The target is a bacterial arsenate reductase, an enzyme that converts arsenate to arsenite. Its site has two parts: a basic patch formed by an early loop, the adjoining helix and nearby arginines, and a second loop and helix where small residues lie between two glutamates.

Target sequence: MTATIWHNPKCSTSRKVLATLREGGETPEVIDYLRDPPTRSAIMALVTEAGLTLRAALREAGTPYAELGLADPTLSDAQLLDAIEAHPILLNRPFVRTERGTRLCRPAEVVREIMANPPAPEAQPS

The starting design, a 66-residue minibinder, meets the basic patch with its first strand and the second part mainly with its first helix.

Starting sequence: GPPPMPDAEEQEFKTLPEALQFIRWLILAAERDPDKRLVVVLYREGDVFVVRYAFYSEEELRRILQ

Predicted starting complex, target first:
């Protein structure tokens, strides 16, 4: 199965998702989206495929979201895309695409929904 | 050992100013939602700075601190 992950190697959730894909026998294409940002059309494809609005795909915590005034609901998708182009960290992570679908894998366990052979889930901490 | 922080995320930084800027952004996000409490731990691990963080409701935080 072909899988692609839009990955932040410094982010624990993104690392956990990548590890889950590999434990399930996938050899995903890894796109470091902070170094190689997707185009505007690629972002919209991911968001649409995942069943999200573009606003739902924005990362607020740990980004300049508040400083840029992105909470304003009157901002258009074009204005949000302009912000992501200027600050790729605003795109939430990780997006994963497989032949079974596309998801924003937050929490990391969401990736299991689009894997052919998801590994056994980890035990919950007590 | 370190205190339990269920569902916490981590972000790594090479420099302290980068880690502090990230924390500033976390605080600004927390200020926008008065029903959430930010818990942050900053520490060094080898040559990197690690920010471990989570946003909890007041109820969740009470359970963690119990």
């Amino acid at each position: 199965m072909t899988a692609t992950i839009w990955h932040n190697p410094k982010c624990s959730t993104s690392r956990k998702v990548l590890a889950t894909l590999r434990e399930g026998g996938e050899t995903p294409e890894v796109i470091d989206y902070l170094r190689d940002p997707p185009t505007r059309s690629a972002i919209m494809a991911l968001v649409t495929e995942a069943g999200l609005t573009l606003r739902a795909a924005l990362r607020e915590a740990g980004t300049p979201y508040a400083e840029l005034g992105l909470a304003d609901p009157t901002l258009s998708d074009a204005q949000l895309l302009d912000a992501i182009e200027a600050h790729p960290i605003l795109l939430n992570r990780p997006f994963v695409r497989t032949e079974r679908g596309t998801r924003l894998c937050r929490p990391a366990e969401v990736v299991r929904e689009i894997m052919a052979n998801p590994p056994a889930p980890e035990a919950q901490p007590s | 050992g370190p205190p339990p922080m269920p569902d916490a995320e981590e972000q790594e930084f090479k420099t302290l100013p980068e880690a502090l800027q990230f924390i500033r952004w976390l605080i600004l996000a927390a200020e926008r939602d008065p029903d959430k409490r930010l818990v942050v731990v900053l520490y060094r691990e080898g040559d990197v700075f690690v920010v471990r963080y989570a946003f909890y409701s007041e109820e969740e935080l009470r359970r963690i601190l119990q």

Every structure and outcome here reflects a computed view of the interface, not a laboratory measurement.

The first variant, Q11H, replaces a strand glutamine that rests against target Lys10. Its predicted effect on target engagement is a sharp drop from the starting design. No reliable binding pose emerges, perhaps because histidine fits this spot poorly.

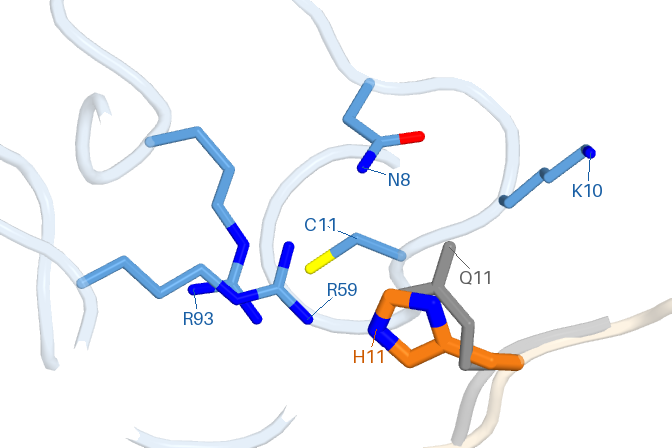
Q11H near target Asn8, Lys10 and Arg93, with the old side chain gray, the new one orange and target residues blue. Here and below, any dashes link polar atoms that lie close in one sampled model; the discussion ignores those that don't recur across predictions.

W25L changes a helix tryptophan that covers target Gly62, Thr63 and Pro64 and hydrogen-bonds to Glu67. Modelling places it below the parent sequence, meaning the best design so far. Leucine keeps Gly62 and Thr63 but loses Pro64 and Glu67, suggesting that the indole's breadth, its hydrogen-bond donor or both matter.

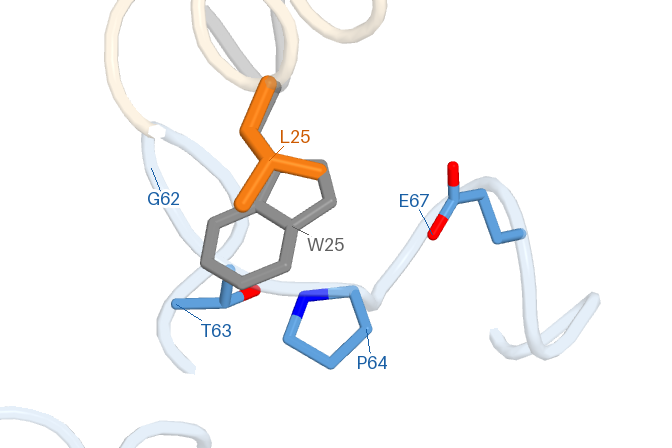
W25L beside target Gly62, Thr63, Pro64 and Glu67.

F13V shrinks a first-strand residue with no consistent target contact. With it present, the binder's hold is predicted to tighten, and the mutation is carried forward. Valine makes no lasting contact either, so the contacts do not explain the gain.

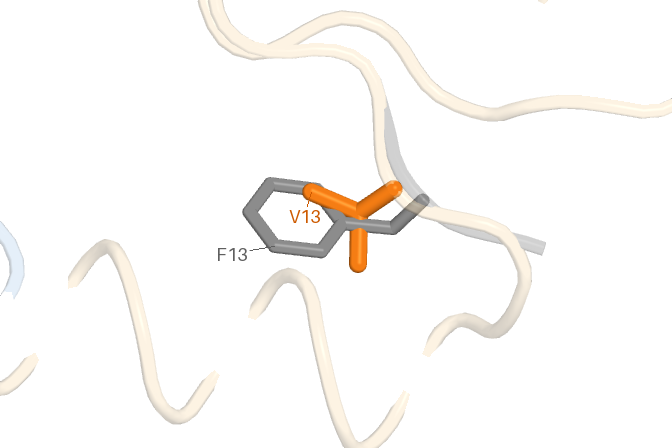
F13V, with no target residue near enough to draw.

E9K+E12Y+R32E alters three charged binder residues. Glu9 bonds to target Thr13 and Arg106, Glu12 to the target's Lys10 backbone and Arg15, and helix residue Arg32 to target Glu60. Predicted engagement is greatly reduced relative to the parent sequence, with no dependable pose. The two charge reversals probably create repulsion, though no mutation can be blamed individually.

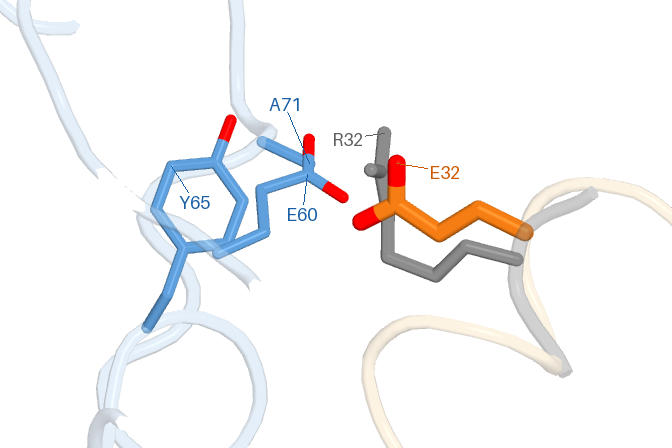
R32E overlaid on the parent's pose, near target Glu60, Tyr65 and Ala71.

A29K lengthens a helix alanine that touches target Glu60. Computed scoring puts it far below the parent sequence, and the complex has no settled arrangement. Although lysine could complement the glutamate's charge, there is probably too little room for it.

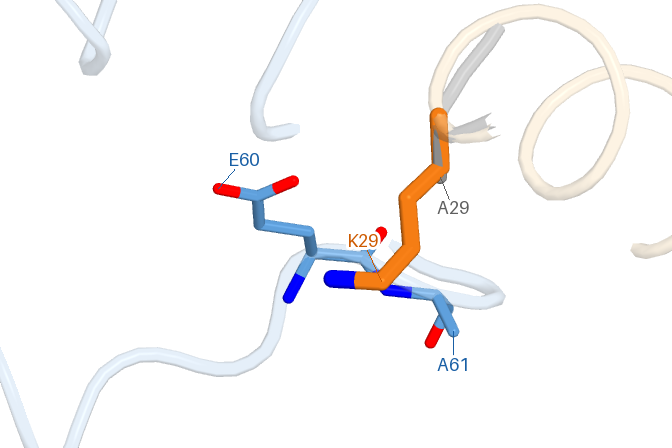
A29K overlaid on the parent's pose, beside target Glu60 and Ala61.

E10D shortens a strand residue that hydrogen-bonds through its backbone to target Ser12. With aspartate here, the hold is expected to tighten, and this variant becomes the parent sequence. The Ser12 bonds persist, and binder Glu9 gains contact with target Cys11. The shorter acid may let the strand sit more closely.

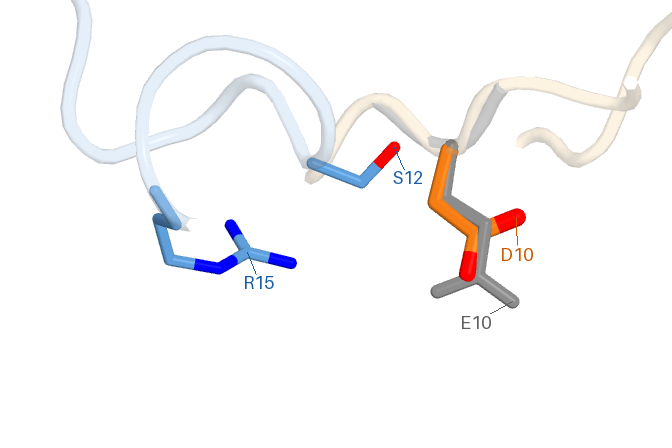
E10D beside target Ser12 and Arg15.

Q11Y+F22Y+D33K spans strand, helix and loop. In the parent, Gln11 touches target Lys10 and hydrogen-bonds to Arg93, Phe22 lies on target Gly62, and Asp33 has no regular partner. Predicted engagement improves, and all three mutations are kept. Tyr11 hydrogen-bonds to target Asn8 and nestles against Asn8, Lys10, Cys11 and Arg93. Tyr22 adds a bond to target Arg93, while Lys33 only grazes target Glu60. Elsewhere, binder Glu18 pairs with target Lys10 and binder Leu26 reaches target Gly62, though the binder's Glu12 and Arg32 lose some packing. Tyr11 is a plausible source of the gain, but this variant does not isolate it.

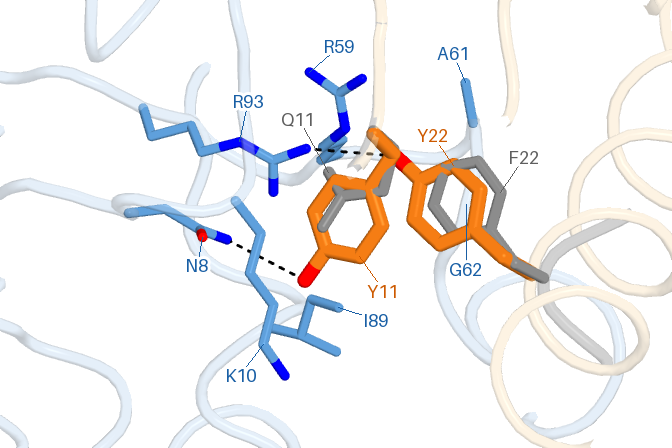
Q11Y+F22Y among target Asn8, Lys10, Gly62 and Arg93.

Y22F removes the hydroxyl that bonds to target Arg93 from the ring lying on target Gly62. Modelling ranks it level with the parent sequence, which keeps Tyr22. Phenylalanine still covers Gly62, while the hydrogen bond and binder Glu18's salt bridge disappear, so both seem dispensable.

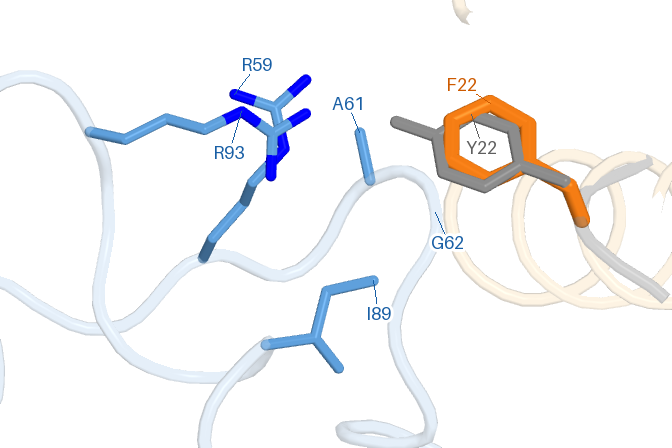
Y22F near target Arg59, Gly62 and Arg93.

Y11D puts an acid in place of the ring lying against target Asn8, Lys10, Cys11 and Arg93. With this mutation, the hold is predicted to loosen greatly. Aspartate forms salt bridges with target Arg59 and Arg93, but the ring's contacts vanish and nearby interactions rearrange. Charge pairing apparently cannot replace tyrosine's fit, even on a basic patch.

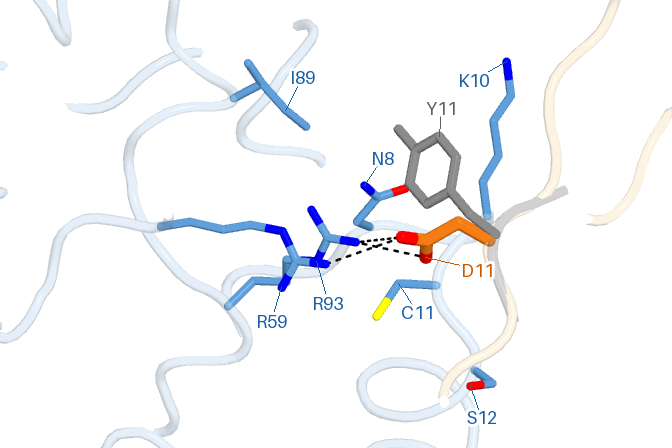
Y11D among target Asn8, Lys10, Arg59 and Arg93.

E12W+Y22Q+L28F changes Glu12, paired with target Arg15; Tyr22, against target Gly62 and Arg93; and Leu28, which leans on target Glu67. Computed engagement falls far short of the parent's. Trp12 keeps the backbone bond to target Lys10 but trades the salt bridge for packing. Gln22 bonds to the target's Gly62 backbone, and Phe28 additionally reaches target Ala66. The binder's Tyr11 and Leu26 lose some packing. Removing the acid at 12 or the ring at 22 may outweigh the new contacts.

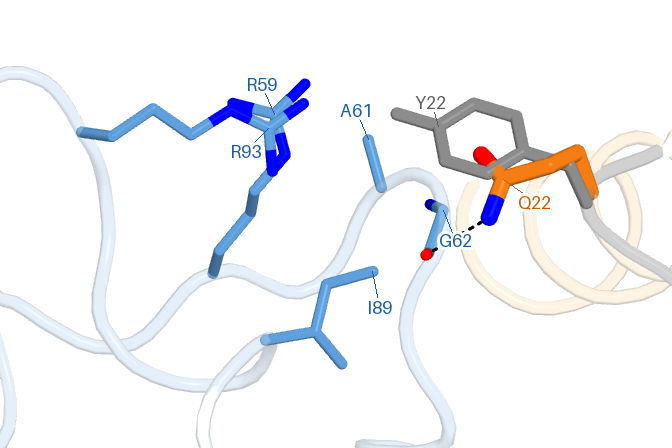
Y22Q near target Ala61, Gly62 and Arg93.

R32L replaces the helix arginine that pairs with target Glu60. Its predicted standing is level with the parent sequence, so Arg32 stays. Leucine settles against target Tyr65 and Ala66, and binder Lys33 takes over the Glu60 salt bridge, which probably compensates.

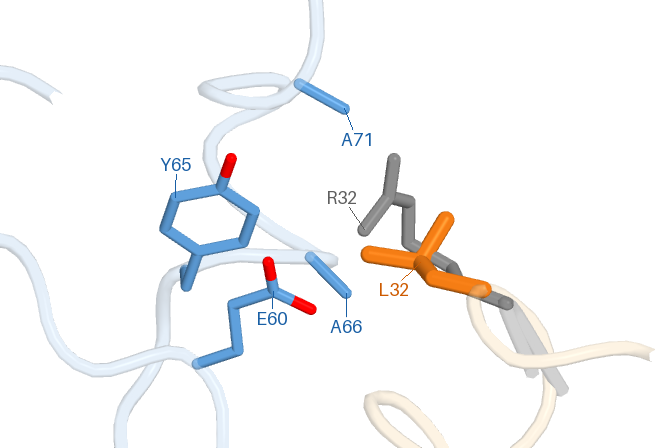
R32L near target Glu60, Tyr65 and Ala66.

L26M exchanges a helix leucine seated on target Ala61 and Gly62. With methionine there, the modelled hold loosens sharply. Met26 keeps only Ala61, which binder Ala29 now also touches. Leucine's branched shape may suit this loop better, although the contact changes seem small for so large a loss.

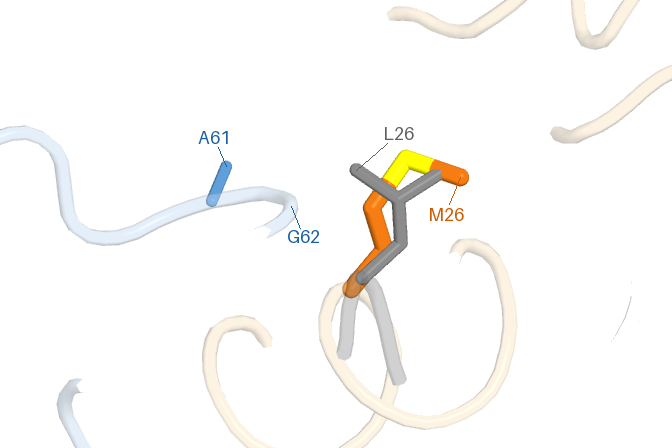
L26M beside target Ala61 and Gly62.

E9Q+V13Y+Y22F changes Glu9, which now contacts target Cys11 and Thr13 and bridges Arg59 and Arg106; Val13, which brushes target Lys10; and Tyr22, beside target Gly62 and Arg93. Predicted engagement is much reduced, with no trustworthy pose. Since Y22F alone is neutral, suspicion falls on the lost charge at 9 or the added bulk at 13.

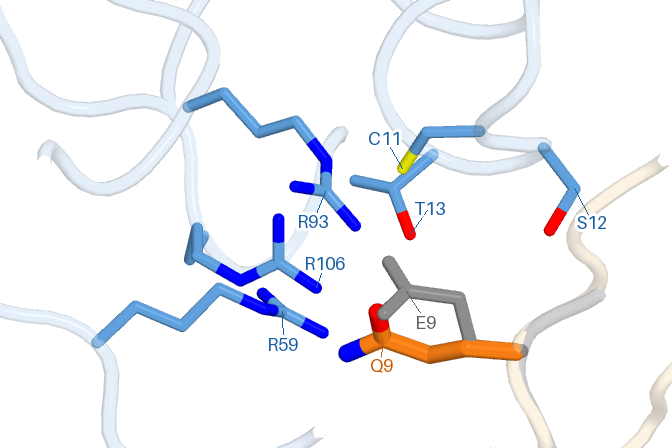
E9Q overlaid on the parent's pose, among target Thr13, Arg59 and Arg106.

L28H puts a polar ring where leucine meets target Glu67. Computed scoring places it about even with the parent sequence, which is retained. Histidine makes the same contact, suggesting that this helix position need not be hydrophobic.

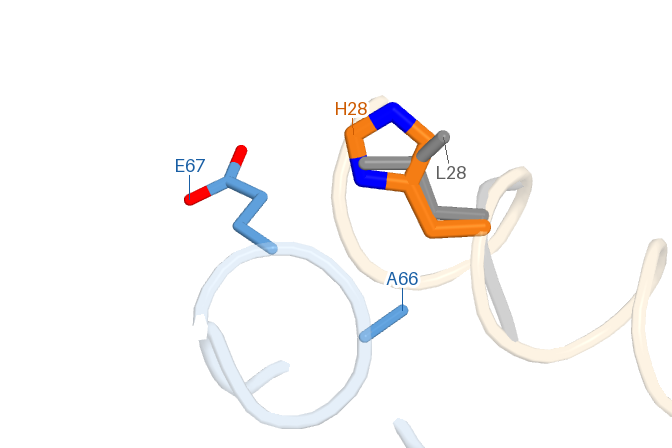
L28H beside target Ala66 and Glu67.

E9Q+W25T+L28N alters the glutamate between target Arg59 and Arg106, the tryptophan over target Gly62 to Pro64, and the leucine at target Glu67. With all three mutations present, the hold is expected to weaken severely. No convincing pose forms, plausibly because both parts of the site lose contacts at once.

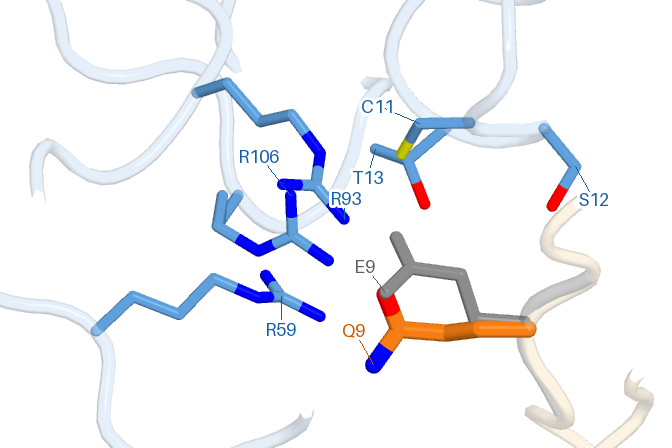
E9Q overlaid on the parent's pose, near target Cys11, Arg59 and Arg106.

E12R+R32V+K33M replaces the binder's salt-bridge partners for target Arg15 and Glu60, along with the lysine that skims Glu60. Predicted engagement drops far below that of the parent sequence, and the pose is unresolved. Arg12 probably repels target Arg15, and neither binder position 32 nor 33 can now offer target Glu60 a positive charge.

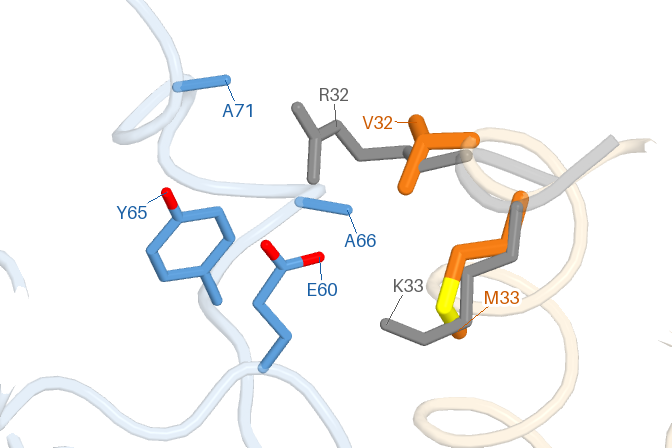
R32V+K33M overlaid on the parent's pose, near target Glu60, Tyr65 and Ala66.

The best design overall carries E10D+Q11Y+F13V+F22Y+D33K. It is predicted to be far better than the start, and its interface is modelled with confidence.

Final sequence: GPPPMPDAEDYEVKTLPEALQYIRWLILAAERKPDKRLVVVLYREGDVFVVRYAFYSEEELRRILQ

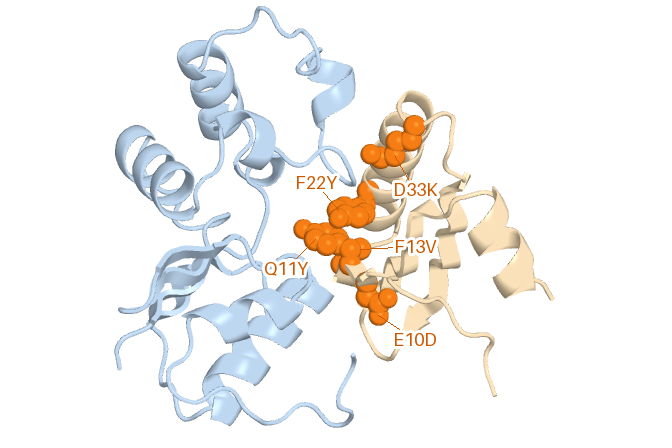
The final complex, with the target pale blue, the binder pale orange and side chains that differ from the start as orange spheres.

At the basic patch, the predictions favor an acidic strand whose backbone pairs with target Lys10 and Ser12. It carries Glu9 toward target Arg59 and Arg106, the short Asp10, Tyr11 for packing, and Glu12 toward target Arg15. Valine is preferred to phenylalanine at 13.

On the binder's helix, they favor an aromatic ring at 22, Trp25 and Leu26 over the target's Ala61 to Pro64 stretch, and a small residue at 29. Binder Arg24 pairs with target Glu67, and a positive charge at 32 or 33 with target Glu60. From the third strand, Tyr53 and Phe55 meet target Arg59 and Ala61, though like Arg24 they are untested.

Phe22, His28 and Leu32 are each tolerated in the binder. The predictions argue against histidine or aspartate at 11, leucine at 25, methionine at 26 and lysine at 29. They also discourage removing the acids at 9 and 12, although that evidence comes only from combined mutations.